# Fitting a nanobody to the helices of HypA

Our starting design is a nanobody of 117 residues that lies against the N-terminal helix of its target, the hydrogenase maturation factor HypA from Planctomycetota. Nothing here is measured: structures and binding outcomes alike are computed predictions.

Target sequence: MHELSIALNVLDIAEQTMNEHPESELVAIHIRLGPMSGVVCEALESAFTIARQQTLYPEVELVIEETQLLIDCPQCRKHQMAISINDLRCRTCGTISGKIVGGRELEIAALEVRDEQLDDTLSRSTDADSKTE

Starting nanobody: QVQLQESGGGLVQPGGSLRLSCAASGSISSYQFVGWYRQAPGKQREPVAISFKSGRTWYAEPVKGRFTISRDNAQNKVYLQMNSLKPEDTAVYYCWLDSGDGGDESWGQGTQVTVSS

Folding the sequences together gives this model.
Amino acid sequence: MHELSIALNVLDIAEQTMNEHPESELVAIHIRLGPMSGVVCEALESAFTIARQQTLYPEVELVIEETQLLIDCPQCRKHQMAISINDLRCRTCGTISGKIVGGRELEIAALEVRDEQLDDTLSRSTDADSKTE
Amino acid sequence: QVQLQESGGGLVQPGGSLRLSCAASGSISSYQFVGWYRQAPGKQREPVAISFKSGRTWYAEPVKGRFTISRDNAQNKVYLQMNSLKPEDTAVYYCWLDSGDGGDESWGQGTQVTVSS
Repeated sequence: MHELSIALNVLDIAEQTMNEHPESELVAIHIRLGPMSGVVCEALESAFTIARQQTLYPEVELVIEETQLLIDCPQCRKHQMAISINDLRCRTCGTISGKIVGGRELEIAALEVRDEQLDDTLSRSTDADSKTE
Repeated sequence: QVQLQESGGGLVQPGGSLRLSCAASGSISSYQFVGWYRQAPGKQREPVAISFKSGRTWYAEPVKGRFTISRDNAQNKVYLQMNSLKPEDTAVYYCWLDSGDGGDESWGQGTQVTVSS
């Protein structure tokens, strides 16, 4: 349910952005998705397939870039990966940390486009956040 | 929190029509999405029709061309016109609002639609 709303919103943002570039065709939307985002990757992919059917780009692909859960490790004194969302031990030294500093991402990282004057040139836009607050 | 109440469900023969209404206790115009889901016996709740704040619409494939969503922002109402009803449309229909950002979501209590020969 939330995943469909997120997919629809992502597609709406992408279409609005593409209105500023009418000579390009949107072929993929790249999003960054963290383990602490509250979004299930497979559910978002399924919702995206349903949501895109009635857009200007019904064949657009979703490319999910899964990010890492990062903690501020007190022993290493730097940002380190945690073992998992359910195990906040530093992957390097095993020290438990409750200070999460990365892994909450849910954002459009890029729009992949095809320009009719270029064969397979990729253009990326980072001008839109995938969420409106 | 906005509260939603559906009406207009009932028993109808195949090929018939029904119009569902949803009354909201507050403004619907600020929500990115308003729409309808349904849940058939033994199945998961699934989206049916969605109206965007922009005025765009989205329909599930099984209902395309037969169902029409509309809204009245001034009266805070959402409608679903259901034509050419089939037995597989039998379900509880739920009105739904969503802010689109994972924040605010509201559901109605549901209205039963039964299509039987």

Numbering runs sequentially along each chain, without an antibody scheme. In the binder's CDR1, Q32 hydrogen-bonds to target D12, and F33 rests on target S5, L8 and N9. In CDR2, I50, F52 and W58 gather around target L8, while R56 forms salt bridges with target D12 and E15. CDR3 and the framework cover the start of the helix.

Each round makes replacements in the baseline, the best design so far, and is judged against it.

## Round 1

Problem: In CDR3, G100 makes a backbone hydrogen bond to target N9, and D101 grazes the target's tail. Is the G100L, D101E variant predicted to be a stronger or weaker binder than the baseline?

Solution: Stronger, and it becomes the baseline. L100 lies against target S5, I6 and N9, while E101 only brushes the tail. Leucine plausibly covers helix surface that glycine leaves bare, though the two replacements are not tested apart.

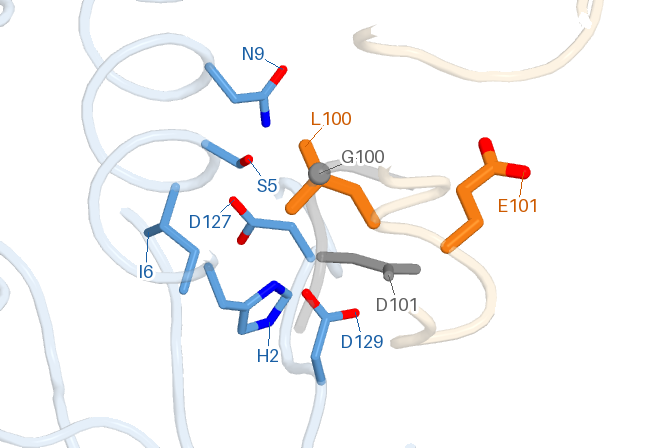
G100L and D101E near target S5, I6 and N9, with the old binder laid onto the new pose, old side chains gray, new ones orange and target residues blue. Each close-up shows one of several predicted models, with close polar atoms joined by dashes; the text follows the consensus of the predictions, so the two can differ.

## Round 2

Problem: D104, in CDR3, has no lasting contact with the target. Is predicted binding diminished in the D104S variant?

Solution: No, it is enhanced, and S104 is carried forward. The serine only skims target H2, so contacts explain little. Shedding a negative charge may help against this acidic protein.

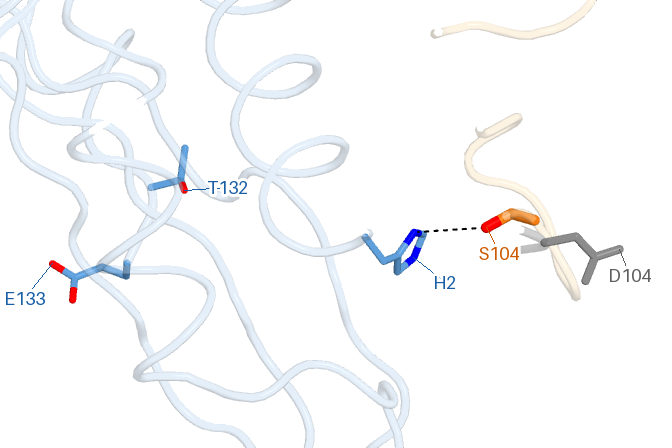
D104S with target H2, T132 and E133.

## Round 3

Problem: Q32 now grazes target N9, F52 rests on target L8 and D12, and D98 hydrogen-bonds to target H2 and S5. What is the predicted binding consequence of Q32R, F52L and D98N?

Solution: None. The variant is about level, so the baseline stays. R32 bonds to target N9 and forms salt bridges with D12 and E133, and L52 keeps the phenylalanine's partners. However, N98 holds nothing steadily, and L100 slips off target S5 and I6. Gains and losses may cancel.

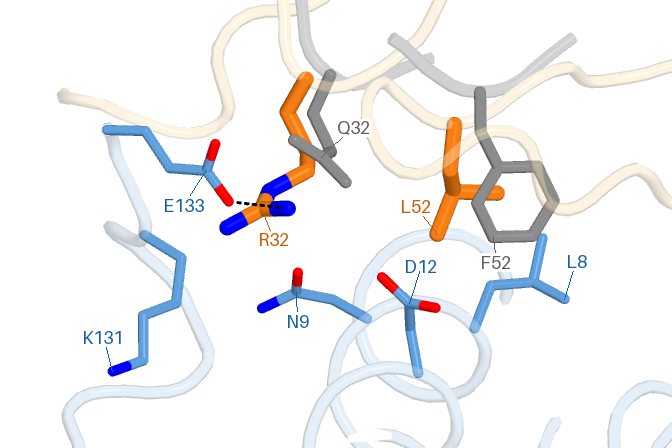
F52L and Q32R with target L8, N9, D12 and E133.

## Round 4

Problem: Q32 brushes target N9, F33 covers target S5, L8 and N9, and R56 pairs with target D12 and E15. Could you tell me whether Q32R, F33L and R56L together improve predicted binding?

Solution: No, it declines sharply, and the baseline stands. The variant has no reliable placement on the target. Losing an aromatic ring and the salt bridges together could be costly, but this round cannot divide the blame.

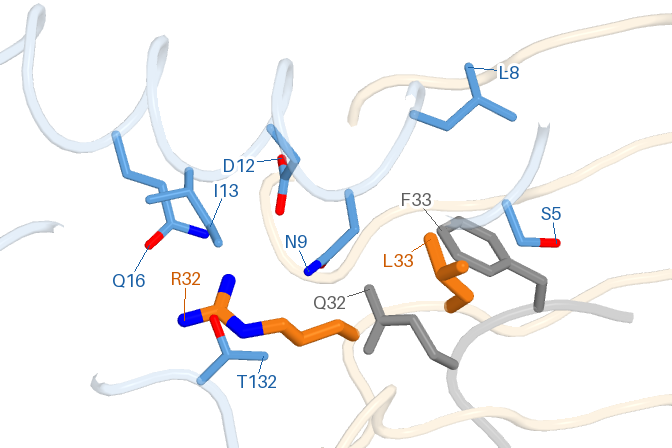
F33L and Q32R with target S5, L8, N9 and D12.

## Round 5

Problem: Now change only CDR1, where Q32 skims target N9 and F33 lies on target S5, L8 and N9. Identify the impact of Q32R and F33L on predicted binding strength.

Solution: It decreases greatly, again without a trustworthy pose, and the pair is dropped. So round 4's failure does not require R56L. Since round 3 tolerates R32, suspicion falls on F33L, or on this pairing in these surroundings.

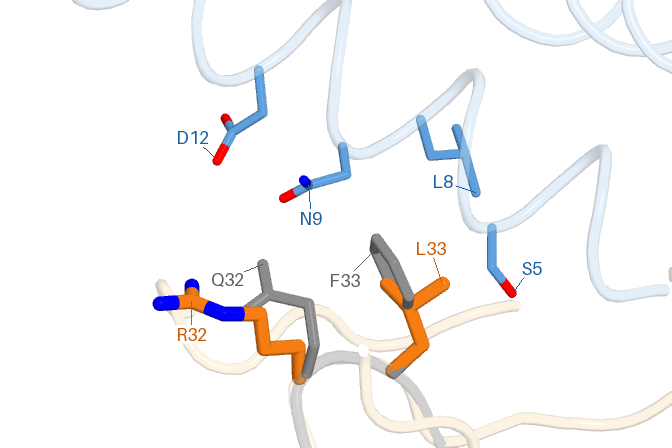
F33L and Q32R laid onto the earlier design's pose, with target S5, L8, N9 and D12.

## Round 6

Problem: Q32 grazes target N9, F52 sits on target L8 and D12, and R56 bonds to target D12, E15 and the backbone of Q54. What is the expected affinity change with Q32R, F52L and R56L?

Solution: An increase, and all three enter the baseline. R32 bonds to target N9 and takes over the salt bridge to D12. L52 touches target L8 and D12, and both L56 and the binder's S54 reach D12 too.

Compared with round 3, this variant has R56L in place of D98N. Perhaps target D12 is better served by one arginine than by two repelling neighbours.

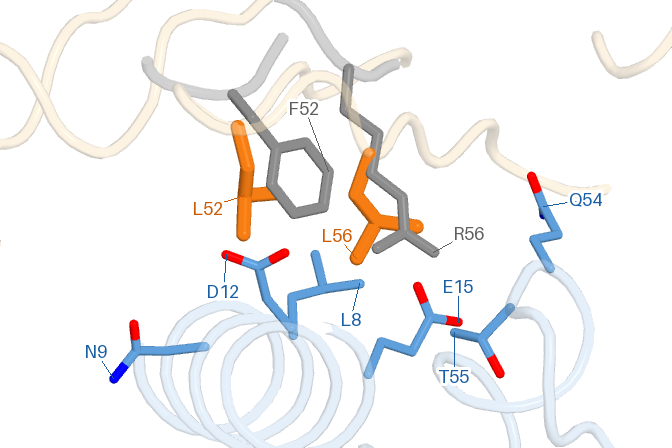
R56L and F52L with target L8, D12, E15 and T55.

## Round 7

Problem: F33 now rests only on target S5, and neither D98 nor S99 has a steady partner. Is the F33L, D98N, S99D variant predicted to bind more strongly or more weakly?

Solution: More strongly, and it becomes the baseline. L33 spans target S5, L8 and N9, N98 hydrogen-bonds to N9, and D99 just brushes it. R32 gives up its bond to target N9 and lies along N9, D12 and I13.

No replacement earns the credit alone. Notice that F33L appears in two failed variants, so its value seems to depend on its neighbours.

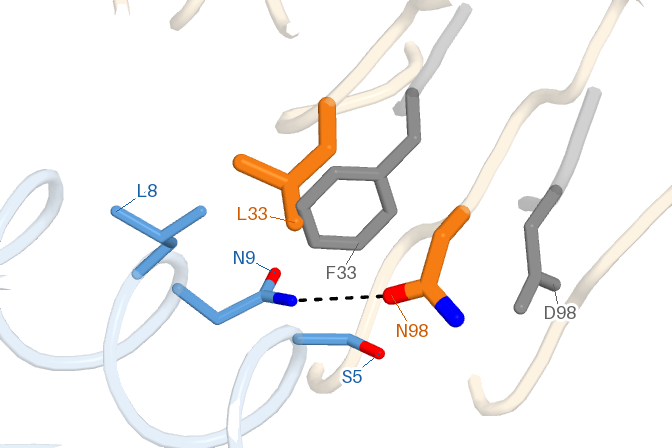
F33L and D98N with target S5, L8 and N9.

## Round 8

Problem: R32 lies along the helix, bonding to target D12 and Q16, and L33 covers target S5, L8 and N9. Do R32N and L33F diminish predicted binding?

Solution: Yes, greatly, and neither is kept. N32 finds no steady partner, and F33 touches only target S5. The pose shifts, and the binder's K53 and S54 lose their backbone bonds to target D12. Short, neutral asparagine probably cannot replace arginine's reach and charge, though the ring may also contribute.

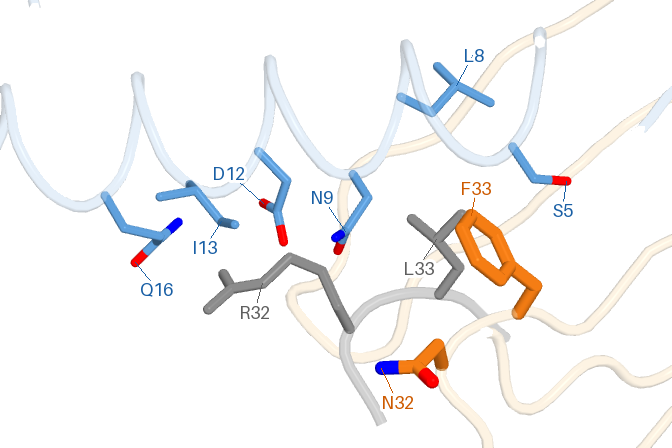
R32N and L33F with target S5, L8, N9, D12 and Q16.

## Round 9

Problem: L52, in CDR2, leans on target D12. Describe the predicted binding consequence of L52Y.

Solution: Decline. It is a large one, with no dependable pose, so leucine stays. Phenylalanine fits here in earlier designs, so the ring alone is an incomplete explanation. Tyrosine's hydroxyl may be hard to bury, or the remodelled interface may leave less room.

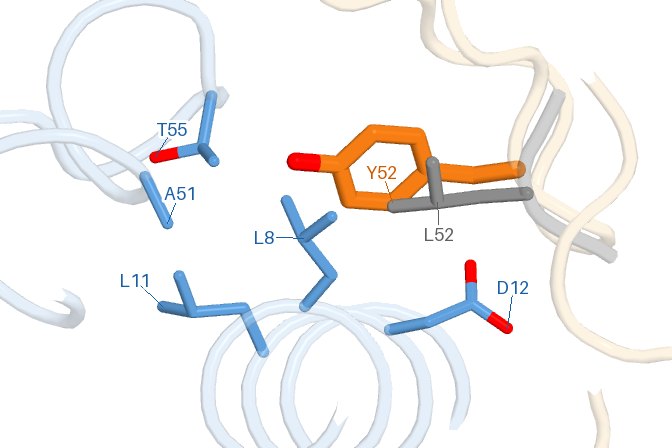
L52Y with target L8, L11, D12, A51 and T55.

## Round 10

Problem: I50, in CDR2, touches target L8. Compared with the baseline, does I50T improve predicted binding?

Solution: No, it is on a par, and I50 remains. T50 still touches target L8, and the binder's Y37 gains a hydrogen bond to target S5. Threonine branches like isoleucine, which may be enough to preserve the fit.

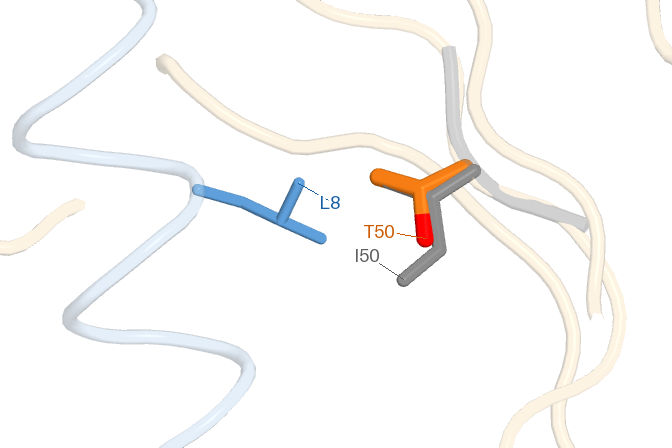
I50T with target L8.

## Round 11

Problem: The binder's L56 rests on target E15 and T55. Identify the impact of L56I on predicted binding strength.

Solution: It is essentially unaffected, and the baseline holds. I56 keeps the same partners, and L52 regains target L8. This spot seems to accept either branching pattern in a hydrophobic side chain of this size.

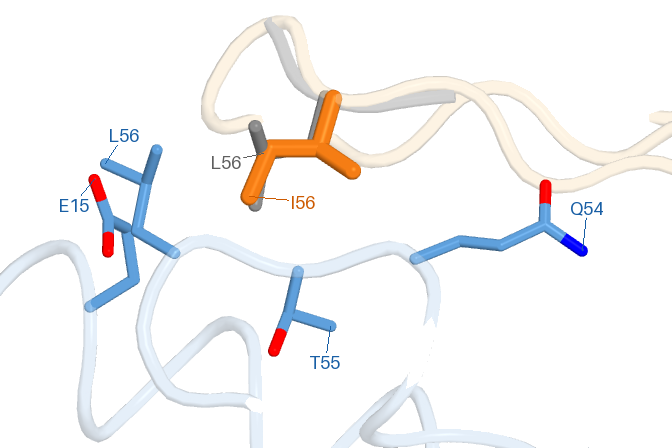
L56I with target E15, Q54 and T55.

## Round 12

Problem: The binder's L52 touches target D12, its L56 touches target E15 and T55, and its E101 touches target I13. What affinity change is expected from L52V, L56I and E101F?

Solution: A large decrease, so the variant is set aside. Yet V52 touches target L8 and D12, I56 keeps its partners, and F101 spreads over target N9, V10 and I13. Binder K53 does lose its backbone bond to target D12.

L56I alone is neutral, which points toward V52, F101 or the combination. The contacts do not account for so large a fall.

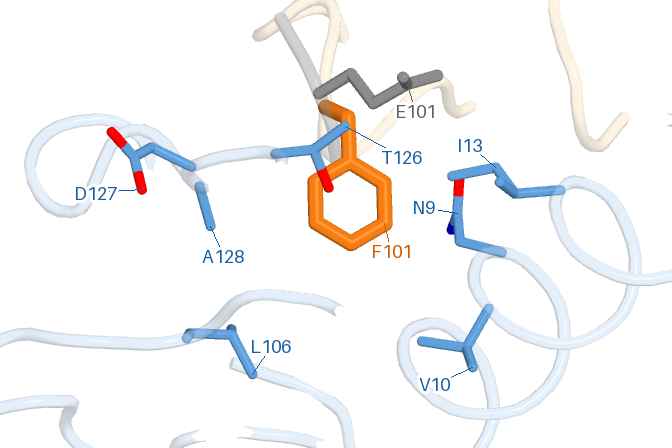
E101F with target N9, V10, I13 and L106.

## Round 13

Problem: R32 bonds to target D12 and Q16, L33 covers target S5, L8 and N9, and W58 lies on target L4, L8 and Q54. Is the R32Q, L33F, W58Y variant a stronger or weaker binder in the prediction?

Solution: Weaker, and it is not adopted. Q32 hydrogen-bonds to target N9 and D12 without a salt bridge, F33 misses N9, and Y58 trades target Q54 for I50. As in round 8, the pose shifts and binder K53 and S54 lose their backbone bonds to target D12. R32 and L33 together may hold CDR2 in register.

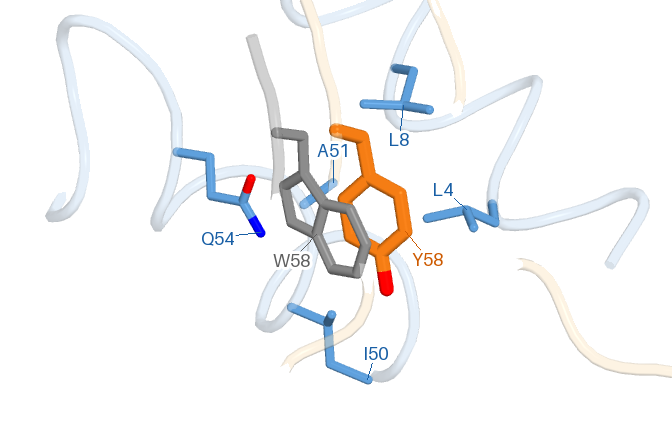
W58Y with target L4, L8, I50 and Q54.

## Round 14

Problem: Y59 bonds through its backbone to target Q54, and L100 contacts target M1, I6, N9 and L106. Is predicted binding diminished by Y59F and L100M?

Solution: No, it is about the same, and the baseline is retained. F59 keeps the backbone bond, which needs no hydroxyl. M100 exchanges target M1 for V10 and preserves the backbone bond to N9, suggesting that either flexible hydrophobic side chain suits this patch.

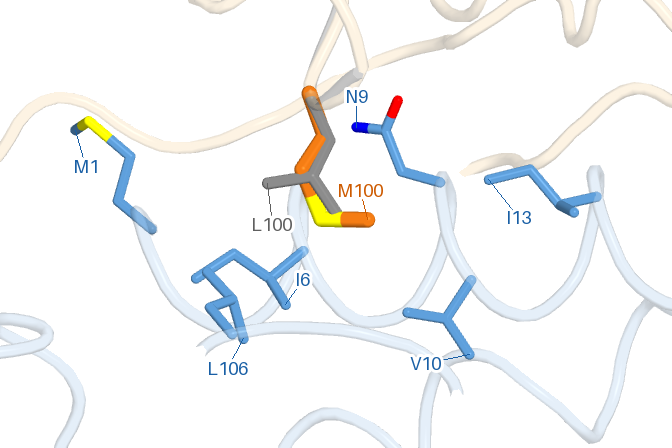
L100M with target M1, I6, N9, V10 and L106.

## Round 15

Problem: R32 pairs with target D12, W58 covers target L4, L8 and Q54, and N98 bonds to target N9. What verdict describes the predicted effect of R32V, W58F and N98S on binding?

Solution: Decline. The drop is steep, no credible pose emerges, and the baseline stays. All three side chains shrink, and valine cannot form a salt bridge. Several supports probably go at once, with none singled out.

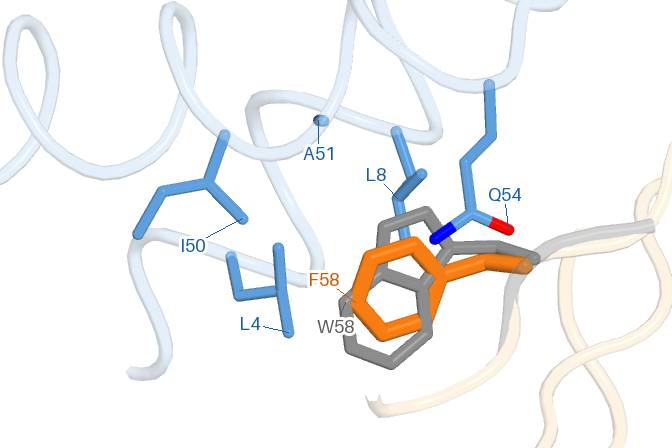
W58F with target L4, L8, I50 and Q54.

## Round 16

Problem: R32 forms a salt bridge with target D12, L52 leans on it, and K53 bonds to it through the backbone. Do R32H, L52H and K53R improve predicted binding?

Solution: No, it declines severely, with no reliable pose, and the variant is discarded. Histidine is shorter than arginine, mostly uncharged, and more polar than leucine. The arrangement around target D12 plausibly comes apart, though the individual effects are unknown.

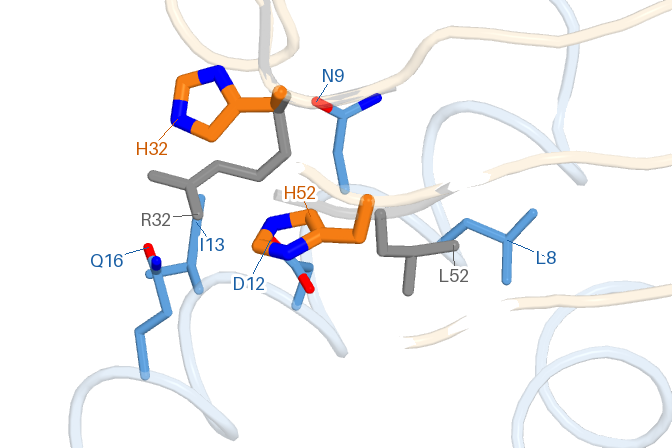
R32H and L52H laid onto the earlier design's pose, with target L8, N9, D12 and Q16.

## What this target wants

The best design comes from round 7. It carries Q32R, F33L, F52L, R56L, D98N, S99D, G100L, D101E and D104S, and is predicted to bind far better than the start, with a confidently modelled interface.

Final nanobody: QVQLQESGGGLVQPGGSLRLSCAASGSISSYRLVGWYRQAPGKQREPVAISLKSGLTWYAEPVKGRFTISRDNAQNKVYLQMNSLKPEDTAVYYCWLNDLEGGSESWGQGTQVTVSS

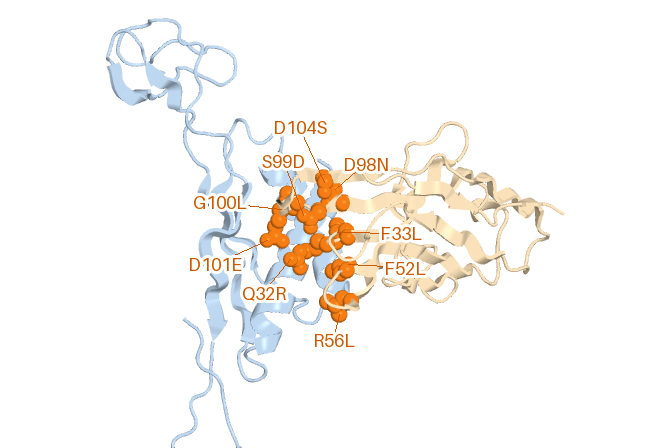
The whole final complex, with the target pale blue, the binder pale orange and side chains that differ from the start as orange spheres.

The predictions favor a binder that surrounds target D12, with a long, positive arginine at position 32, leucine at 52, and hydrogen bonds from K53 and S54. They favor hydrophobic cover along the helix: L33 over target S5, L8 and N9, W58 over target L4 and L8, and leucine or methionine at 100 near target I6 and L106. Target N9 takes hydrogen bonds from binder N98 and the backbone at 100.

There is latitude at binder position 50 (isoleucine or threonine), 56 (leucine or isoleucine) and 59 (tyrosine or phenylalanine), and serine is preferred to aspartate at 104.

The predictions argue against tyrosine at 52. Every variant that gives up R32 or W58 also fares worse, although always alongside other replacements. Avoid judging a replacement by added contacts or outside its context: F101 touches more of the target in a losing variant, and L33 joins the best design only after its neighbours change.